# Designing a minibinder against the acetyltransferase GCN5

The target is a bacterial N-acetyltransferase, GCN5.

Target sequence: MPIQPVIHTDNLLLRPFEISDSSRVKELAGDSKIAKTTLNVPHPYEDGMAELWINSHKDIFINKKGIIYAIIKKYSNELIGTVALMINNIHRKAELSYWIGVPYFNKGYCTESSKALIEYGFKELNLNKIYALCMDSNIGSYRVMEKIGMKYEGTRKQDVIKNGVPKDLKSYSILKEEFNKRR

Starting minibinder: NSFYFAMSKEFQKNFIQAIYEYAKSELEELEASGDTSPETQARMRRLRRFARLFERMLRELDESQ

Backbone model:
């Protein structure tokens, strides 16, 4: 059985979620209504739902459908968010997703964790392309996409509904060849 | 302003499908165990409710464009 590796960065540890994280996941999701949407569960704080979400990650990894990490601050051992790849192996591409709890905004944690997972994806997961999506109103994610070396590749017009209103999603991507040239 | 990437419909469908399959597999194991304890029965009822929710979400994602 393959084991999901831990990834170390300068300030962060990326590790699989554990069942003991479930109450912290509920707490962080409650701080951000958008985190509920990005976790794609209707009630991440409902009893049993966070645990079910966490327990599904092993099969996602074993079946090569994705890899989901908890983002941990090394010094405090504090869980602050998540970063993940959802993988299409036929086309050797993955969608990158993350969210960070509100207290941890604007400290470089999104950029640091995303760079590490992109490197892992190209070096270890046989990926050719990694991409991410953001809405125009999400200025923080736009800056992260640029800092991790992604380039704008197009707009998905009215691709999601938020609060009853259709919203565009801008797509950014990085190719393995572009990643290798950056060093 | 929030620090998150949006998720495509494909991402959402693949992730909900994975959670749904895990819930169904766990339910099948509990049914096969023959354990009739109140704790196991309560867990099985919760799993059935979640599986129905995930089925509805998958149906709604297929219908929305």
């Amino acid at each position: 059985m393959p084991i999901q590796p831990v990834i170390h960065t300068d300030n962060l540890l990326l590790r699989p979620f554990e069942i003991s994280d479930s109450s912290r996941v509920k707490e962080l999701a409650g701080d951000s209504k958008i985190a509920k949407t990005t976790l794609n569960v209707p009630h991440p704080y409902e009893d049993g739902m966070a645990e079910l979400w966490i327990n599904s990650h092993k099969d996602i990894f074993i079946n090569k459908k994705g890899i989901i990490y908890a983002i941990i601050k090394k010094y405090s051992n504090e869980l602050i968010g998540t970063v993940a790849l959802m993988i299409n192996n036929i086309h050797r591409k993955a969608e990158l997703s993350y969210w960070i709890g509100v207290p941890y905004f604007n400290k470089g944690y999104c950029t640091e964790s995303s760079k590490a997972l992109i490197e892992y994806g190209f070096k270890e997961l046989n990926l050719n392309k990694i991409y991410a999506l953001c809405m125009d109103s999400n200025i923080g994610s736009y800056r992260v996409m640029e800092k991790i070396g992604m380039k704008y590749e197009g707009t998905r017009k009215q691709d999601v509904i938020k609060n009853g209103v259709p919203k565009d999603l801008k797509s950014y991507s990085i190719l393995k060849e572009e990643f290798n040239k950056r060093r | 302003n929030s620090f998150y990437f949006a998720m495509s419909k494909e991402f959402q469908k693949n992730f909900i499908q994975a959670i749904y399959e895990y819930a169904k597999s766990e339910l099948e194991e509990l049914e096969a165990s023959g354990d009739t304890s109140p704790e196991t029965q309560a867990r099985m009822r919760r799993l059935r409710r979640f599986a129905r929710l995930f089925e509805r979400m998958l149906r709604e994602l297929d219908e929305s464009q």

All structures and effects described here are predictions from a structural model, unverified by experiment.

## The first helix

The first variant is Phe15Met/Ala23Tyr. Binder Phe15 lies against target Trp53, His57, Ile60, Ile68 and Met86, and Ala23 against target Leu52. The predicted change in binding is a decrease. Met15 keeps only Ile68 and Met86, Tyr23 hydrogen-bonds to the Leu52 backbone, and the binder moves. Either the thinner contact at 15 or the added bulk at 23 could be responsible.

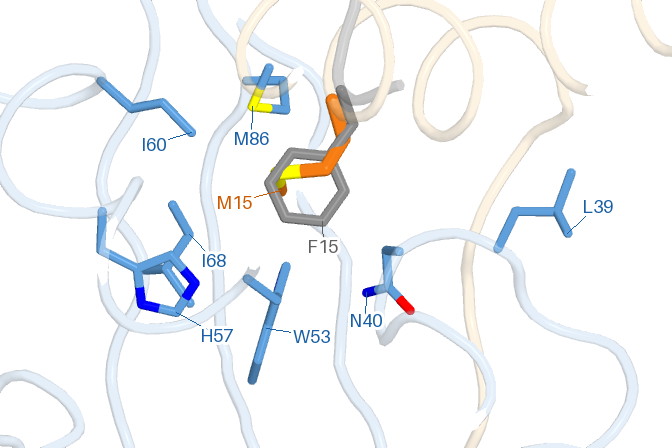
Phe15Met near target Trp53, Ile68 and Met86, with the old side chain gray, the new one orange and target residues blue. Only one of the repeated predictions is pictured each time, with dashes for its possible hydrogen bonds; the text goes by what most predictions agree on, which may be fewer bonds.

In Asn14Thr/Ile19Met, the original Asn14 only grazes target Met86, while Ile19 meets target Leu52 and Ser56. Predicted binding improves. Thr14 rests against Lys65 and Met86, and Met19 trades Ser56 for Trp53. Threonine's methyl group and methionine's reach may both suit this largely nonpolar surface. This variant becomes the parent sequence, on which further changes are made.

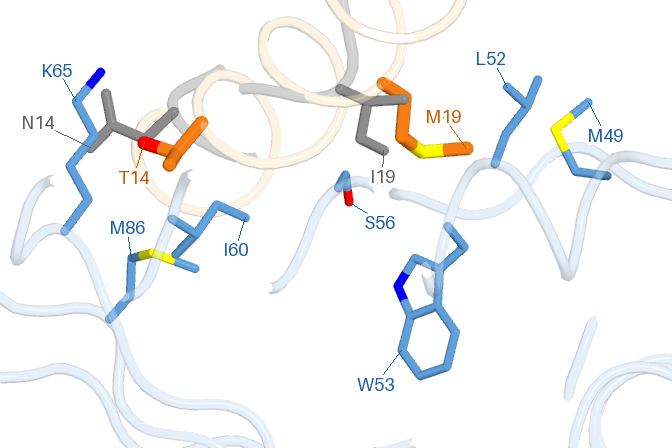
Asn14Thr and Ile19Met near target Leu52, Trp53, Lys65 and Met86.

Asn1Ile/Phe15Tyr alters the binder's first residue, which brushes target Phe105, and the ring lying against target Trp53, Ile60, Ile68 and Met86. Modelled binding is on par with that of the parent sequence. Although the binder repositions, Tyr15 keeps the same partners and Ile1 makes little contact, so the added hydroxyl appears tolerated. Neither change is retained.

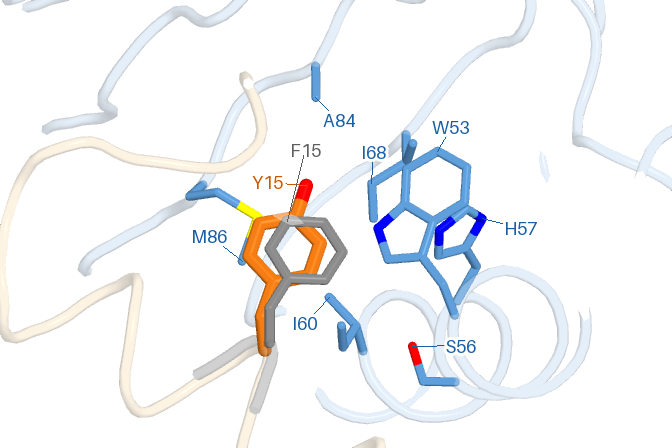
Phe15Tyr among target Trp53, Ile60, Ile68 and Met86.

## The N-terminal loop and the second helix

Ser2Met/Ser8Ala/Thr36Arg replaces three polar binder residues. Ser2 lightly touches the target around Phe105, Ser8 hydrogen-bonds to target Glu95 through both backbone and side chain, and Thr36 has no stable contact. The expected effect is to weaken binding. Met2 reaches Phe105 and Arg36 finds no partner, while Ala8 loses both bonds and the binder shifts. Leaving the Glu95 carboxylate without these donors is a plausible cause.

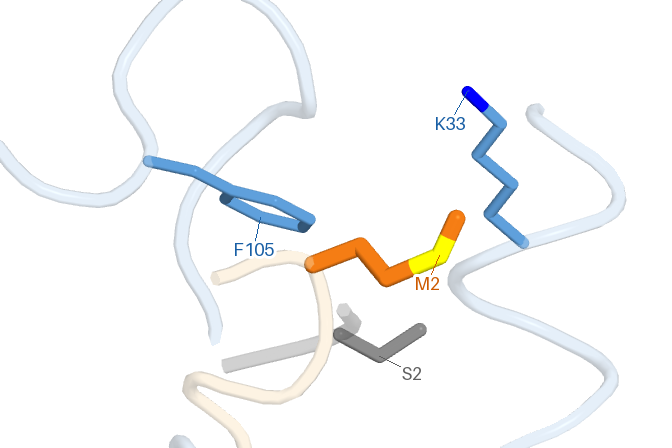
Ser2Met near target Lys33 and Phe105.

Phe15Ile/Arg46Met/Phe50Tyr spans both helices. Phe15 covers the target's Trp53–Met86 patch, Arg46 skims target Asp47 and Gly48, and Phe50 contacts target Glu46, Gly48, Met49 and Leu52. Versus the parent sequence, this variant is predicted to be the stronger binder. Tyr50 hydrogen-bonds to the Asp47 backbone while staying against Met49 and Leu52, and Met46 settles onto Gly48. These gains may outweigh Ile15 retaining only Met86 and binder Arg49 losing its salt bridge to target Glu46. All three changes enter the parent sequence.

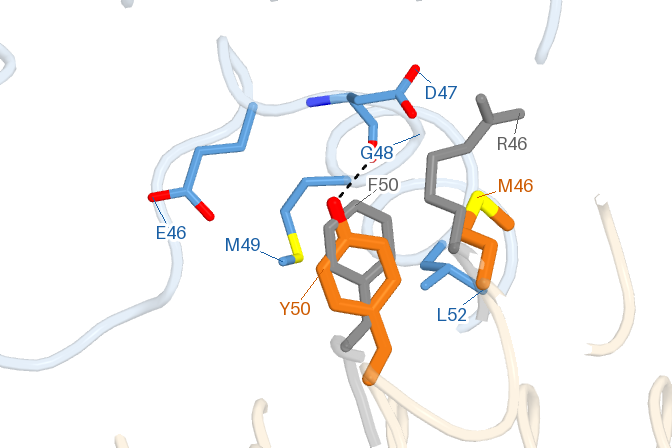
Arg46Met and Phe50Tyr beside target Asp47, Gly48, Met49 and Leu52.

## The loop along the target's strands

Next comes Tyr4Leu/Phe5Asp/Tyr22Phe. Tyr4 touches target Thr37 and Trp99. Phe5 fills a pocket lined by target Leu96, Tyr98, Ala132, Val144 and Met145, and pairs with the Tyr98 backbone. Tyr22 hydrogen-bonds to target Asn55. The variant is computed to bind about as well as the parent sequence. The loop slides: Leu4 takes over the contacts with Tyr98 and Met145, while Asp5 bonds to Met135 and Asn138. Phe22 keeps its packing without the hydrogen bond. A hydrophobic neighbor can apparently stand in for Phe5, but the parent sequence is kept.

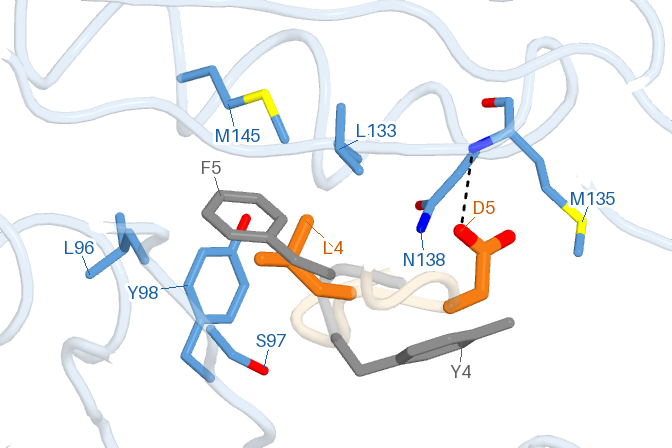
Tyr4Leu and Phe5Asp near target Tyr98, Met135, Asn138 and Met145, with the old binder overlaid on the new pose.

In Ser2Met/Ser25Gly, the original Ser2 has faint contacts around target Asn138, and Ser25 has none that persist. The predicted change in binding is essentially none. Met2 merely brushes target Ile100 and Phe105, and Gly25 makes no contact. Neither change is kept. Tolerance of Met2 here points toward Ser8Ala or Thr36Arg as the earlier liability, although the parent sequence differs.

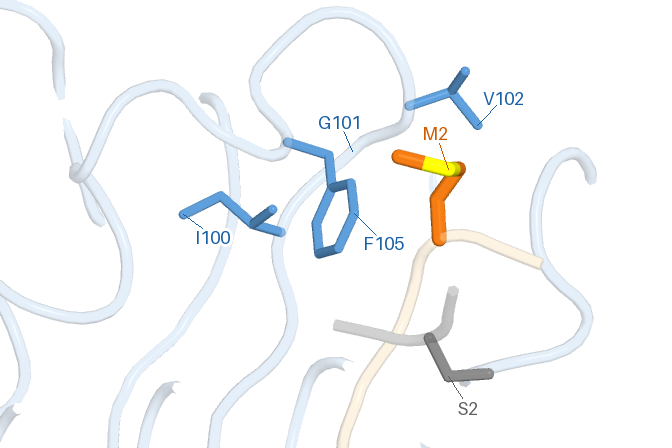
Ser2Met near target Ile100 and Phe105, with the old binder overlaid on the new pose.

Tyr4Ile/Ala6Gly/Leu47Thr removes the ring beside target Trp99, the methyl group against target Leu133 and Leu169, and a marginal contact with target Leu52. Modelled binding is unaffected. Ile4 enters the Tyr98–Ala132–Met145 pocket as binder Phe5 partly withdraws, Gly6 bonds to target Ser97 instead of Leu133, and Thr47 has no steady partner. One hydrophobic side chain again seems to compensate for another, and the parent sequence stands.

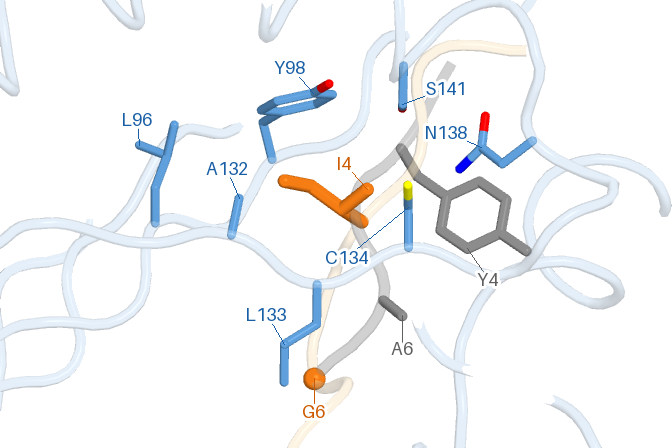
Tyr4Ile and Ala6Gly near target Tyr98, Ala132 and Leu133.

Tyr4Glu/Ile15Leu/Arg49Met puts a charge at position 4, whose backbone bonds to target Asn138 and Ser141. Ile15 touches target Met86, and Arg49 now lacks a stable partner. Predicted binding matches that of the parent sequence, which is retained. Glu4 loses Trp99 but preserves both bonds, Leu15 still meets Met86, and Met49 stays free. The ring at position 4 therefore seems dispensable.

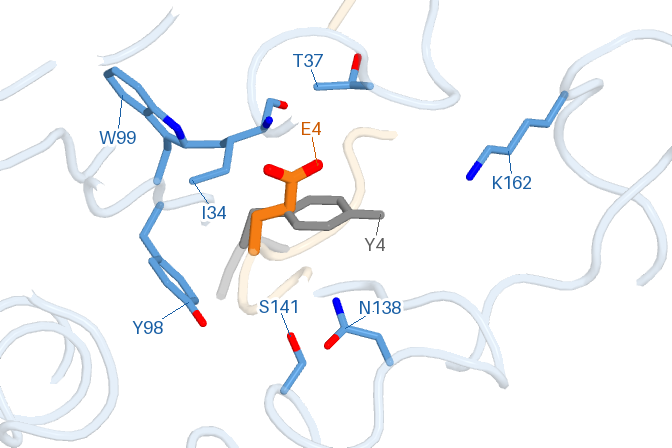
Tyr4Glu near target Thr37, Trp99, Asn138 and Ser141.

Phe5Leu/Met7Phe/Phe11Leu changes the pocket residue, a loosely engaged methionine, and the ring lying on target Met86, Glu95 and Ser97. This is expected to leave binding as it is. Leu5 keeps most pocket contacts and the Tyr98 pairing, Phe7 meets target Thr38 and Ser97, and Leu11 holds Met86 and Glu95. Aliphatic side chains appear adequate at 5 and 11, though nothing is carried forward.

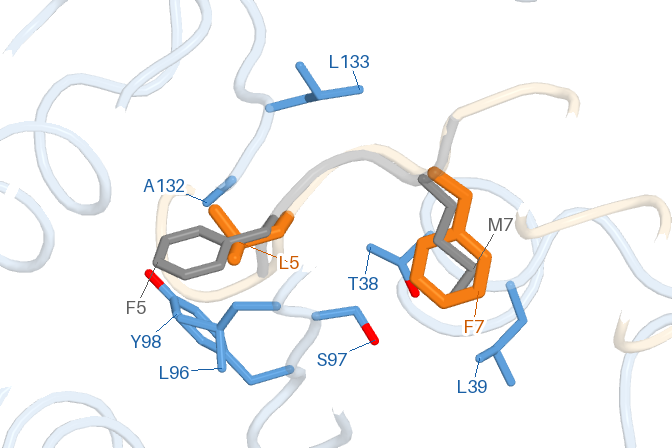
Phe5Leu and Met7Phe near target Thr38, Leu96, Tyr98 and Ala132.

## The helices and the loop together

In Thr14Tyr/Leu47Glu, the original Thr14 sits against target Lys65 and Met86, and Leu47 grazes target Leu52. Versus the parent sequence, the variant is predicted to be a far weaker binder. Tyr14 adds a contact with Ile60 and Glu47 remains marginal, so the local contacts do not explain the loss. Farther away, binder Phe5 loses its pairing with target Tyr98. The large ring may strain the fit, or glutamate may disturb the second helix near the target's acidic Glu46 and Asp47.

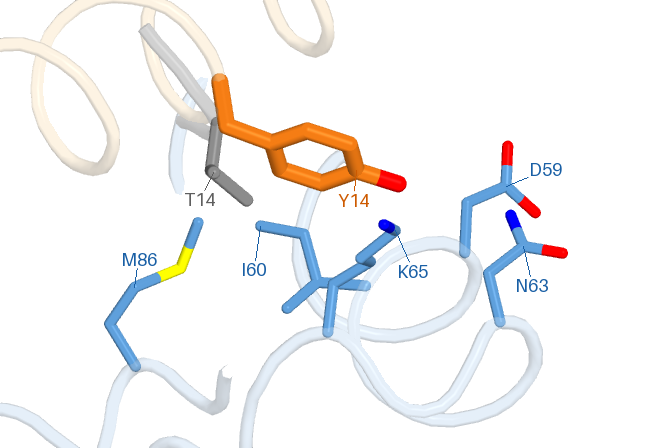
Thr14Tyr near target Ile60, Lys65 and Met86.

Phe5Met/Phe11Gln/Ile16Trp replaces the rings in the pocket and on target Met86, along with an isoleucine that skims target Asn40 and Pro42. The variant is modelled to bind equally well and is not adopted. Met5 retains the pocket's core and the Tyr98 pairing, Gln11 still covers Met86 and Glu95, and Trp16 hydrogen-bonds to the Asn40 backbone. Position 11 evidently accepts a polar side chain in this setting.

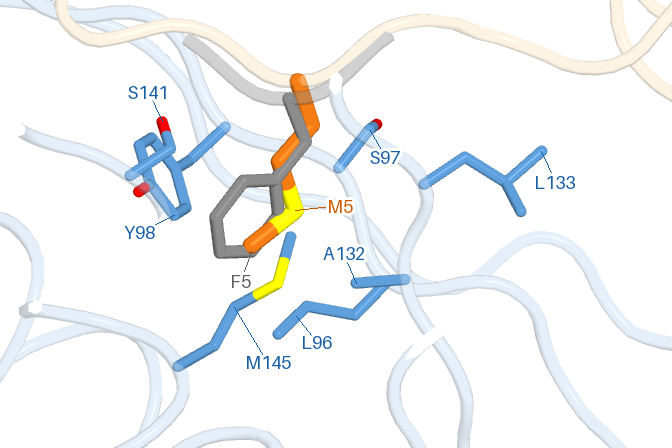
Phe5Met among target Leu96, Tyr98, Ala132 and Met145.

In Ala6Pro/Ile15Leu/Arg49Leu, the original Ala6 pairs with the backbone of target Leu133, Ile15 touches target Met86, and Arg49 is unengaged. The computed change in binding is negligible. Proline, which has no amide hydrogen, gives up the pairing, and the binder rearranges: Pro6 meets target Met86, Leu15 meets Trp53 and Leu49 meets Tyr45. These contacts may offset the loss. The parent sequence remains.

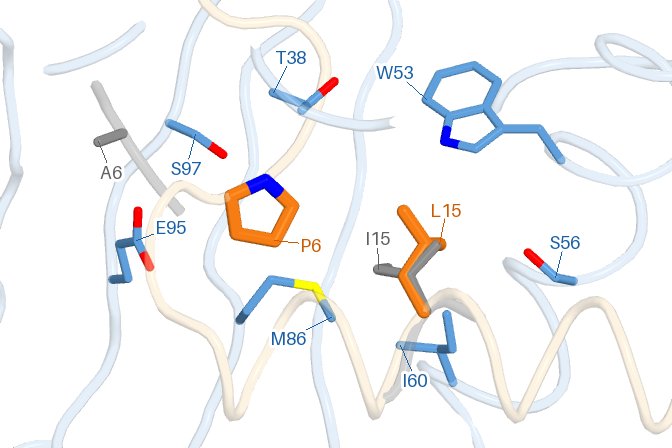
Ala6Pro and Ile15Leu near target Trp53, Met86 and Glu95, with the old binder overlaid on the new pose.

Ser2Thr/Ile15Met/Tyr50Lys alters the faint contact near target Asn138, the contact with target Met86, and the hydrogen bond to target Asp47. Predicted binding is unaffected, so the changes are set aside. Thr2 bonds to Asn138 through its backbone, and Met15 spreads across Trp53, Ile60, Ile68 and Met86. Lys50 forms a salt bridge with Glu46 while lying along Met49 and Leu52, perhaps reproducing tyrosine's mixed polar and nonpolar role. Tolerance of Met15 also casts suspicion on Ala23Tyr in the first variant.

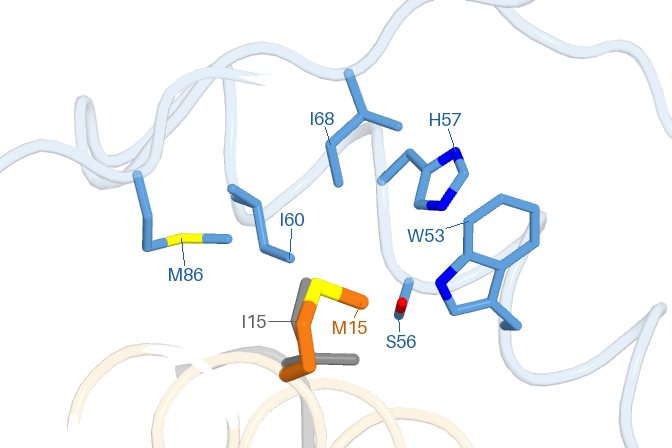
Ile15Met among target Trp53, Ile60, Ile68 and Met86.

Phe5Tyr/Phe11Ile/Phe54Val changes the rings in the pocket, on target Met86, and against target Pro42, Met49 and Leu52. Binding is expected to be worse than that of the parent sequence. Tyr5 loses the deep pocket contacts and the Tyr98 pairing, Ile11 keeps Met86 and Glu95, and Val54 only just reaches Leu52. The pocket may reject a hydroxyl, with no neighbor taking over this time, and valine may be too short for position 54.

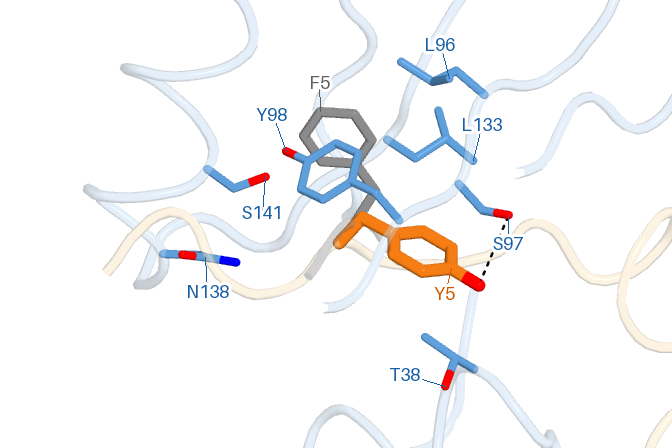
Phe5Tyr near target Thr38, Ser97 and Tyr98.

## What the target asks of a binder

The best predicted design carries Asn14Thr/Phe15Ile/Ile19Met/Arg46Met/Phe50Tyr, and its interface is modelled with confidence.

Final sequence: NSFYFAMSKEFQKTIIQAMYEYAKSELEELEASGDTSPETQARMRMLRRYARLFERMLRELDESQ

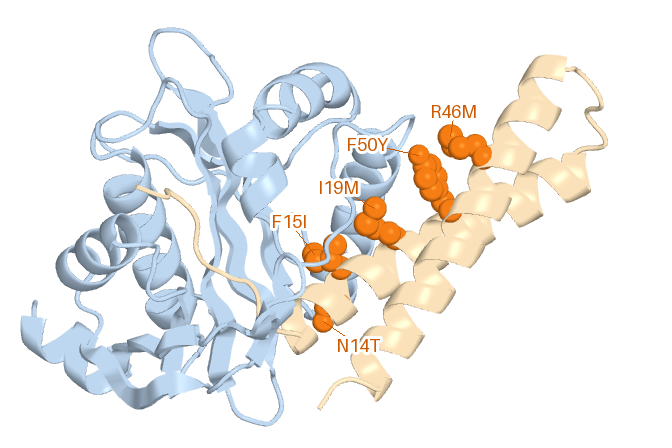
The final complex, with the target pale blue, the binder pale orange and the changed side chains as orange spheres.

The predictions favor an extended binder loop, spanning positions 3 to 6, that pairs with the backbone of target Ile100, Tyr98 and Leu133. The pocket by target Ala132 and Met145 prefers a hydrophobic occupant: phenylalanine, leucine or methionine at binder position 5, or an aliphatic residue sliding in from position 4. Serine at 8 suits target Glu95.

On the binder's first helix, the favored choices are a compact threonine at 14, a largely nonpolar residue at 15, and methionine at 19 against target Leu52 and Trp53; position 11 is permissive. On the second, they are methionine at 46, a side chain combining nonpolar length with a polar tip at 50, and a large hydrophobe at 54.

The changes to treat with caution are tyrosine at 5, 14 or 23, alanine at 8, arginine at 36, glutamate at 47 and valine at 54. Each appears in a variant predicted to bind more weakly, although always alongside other changes.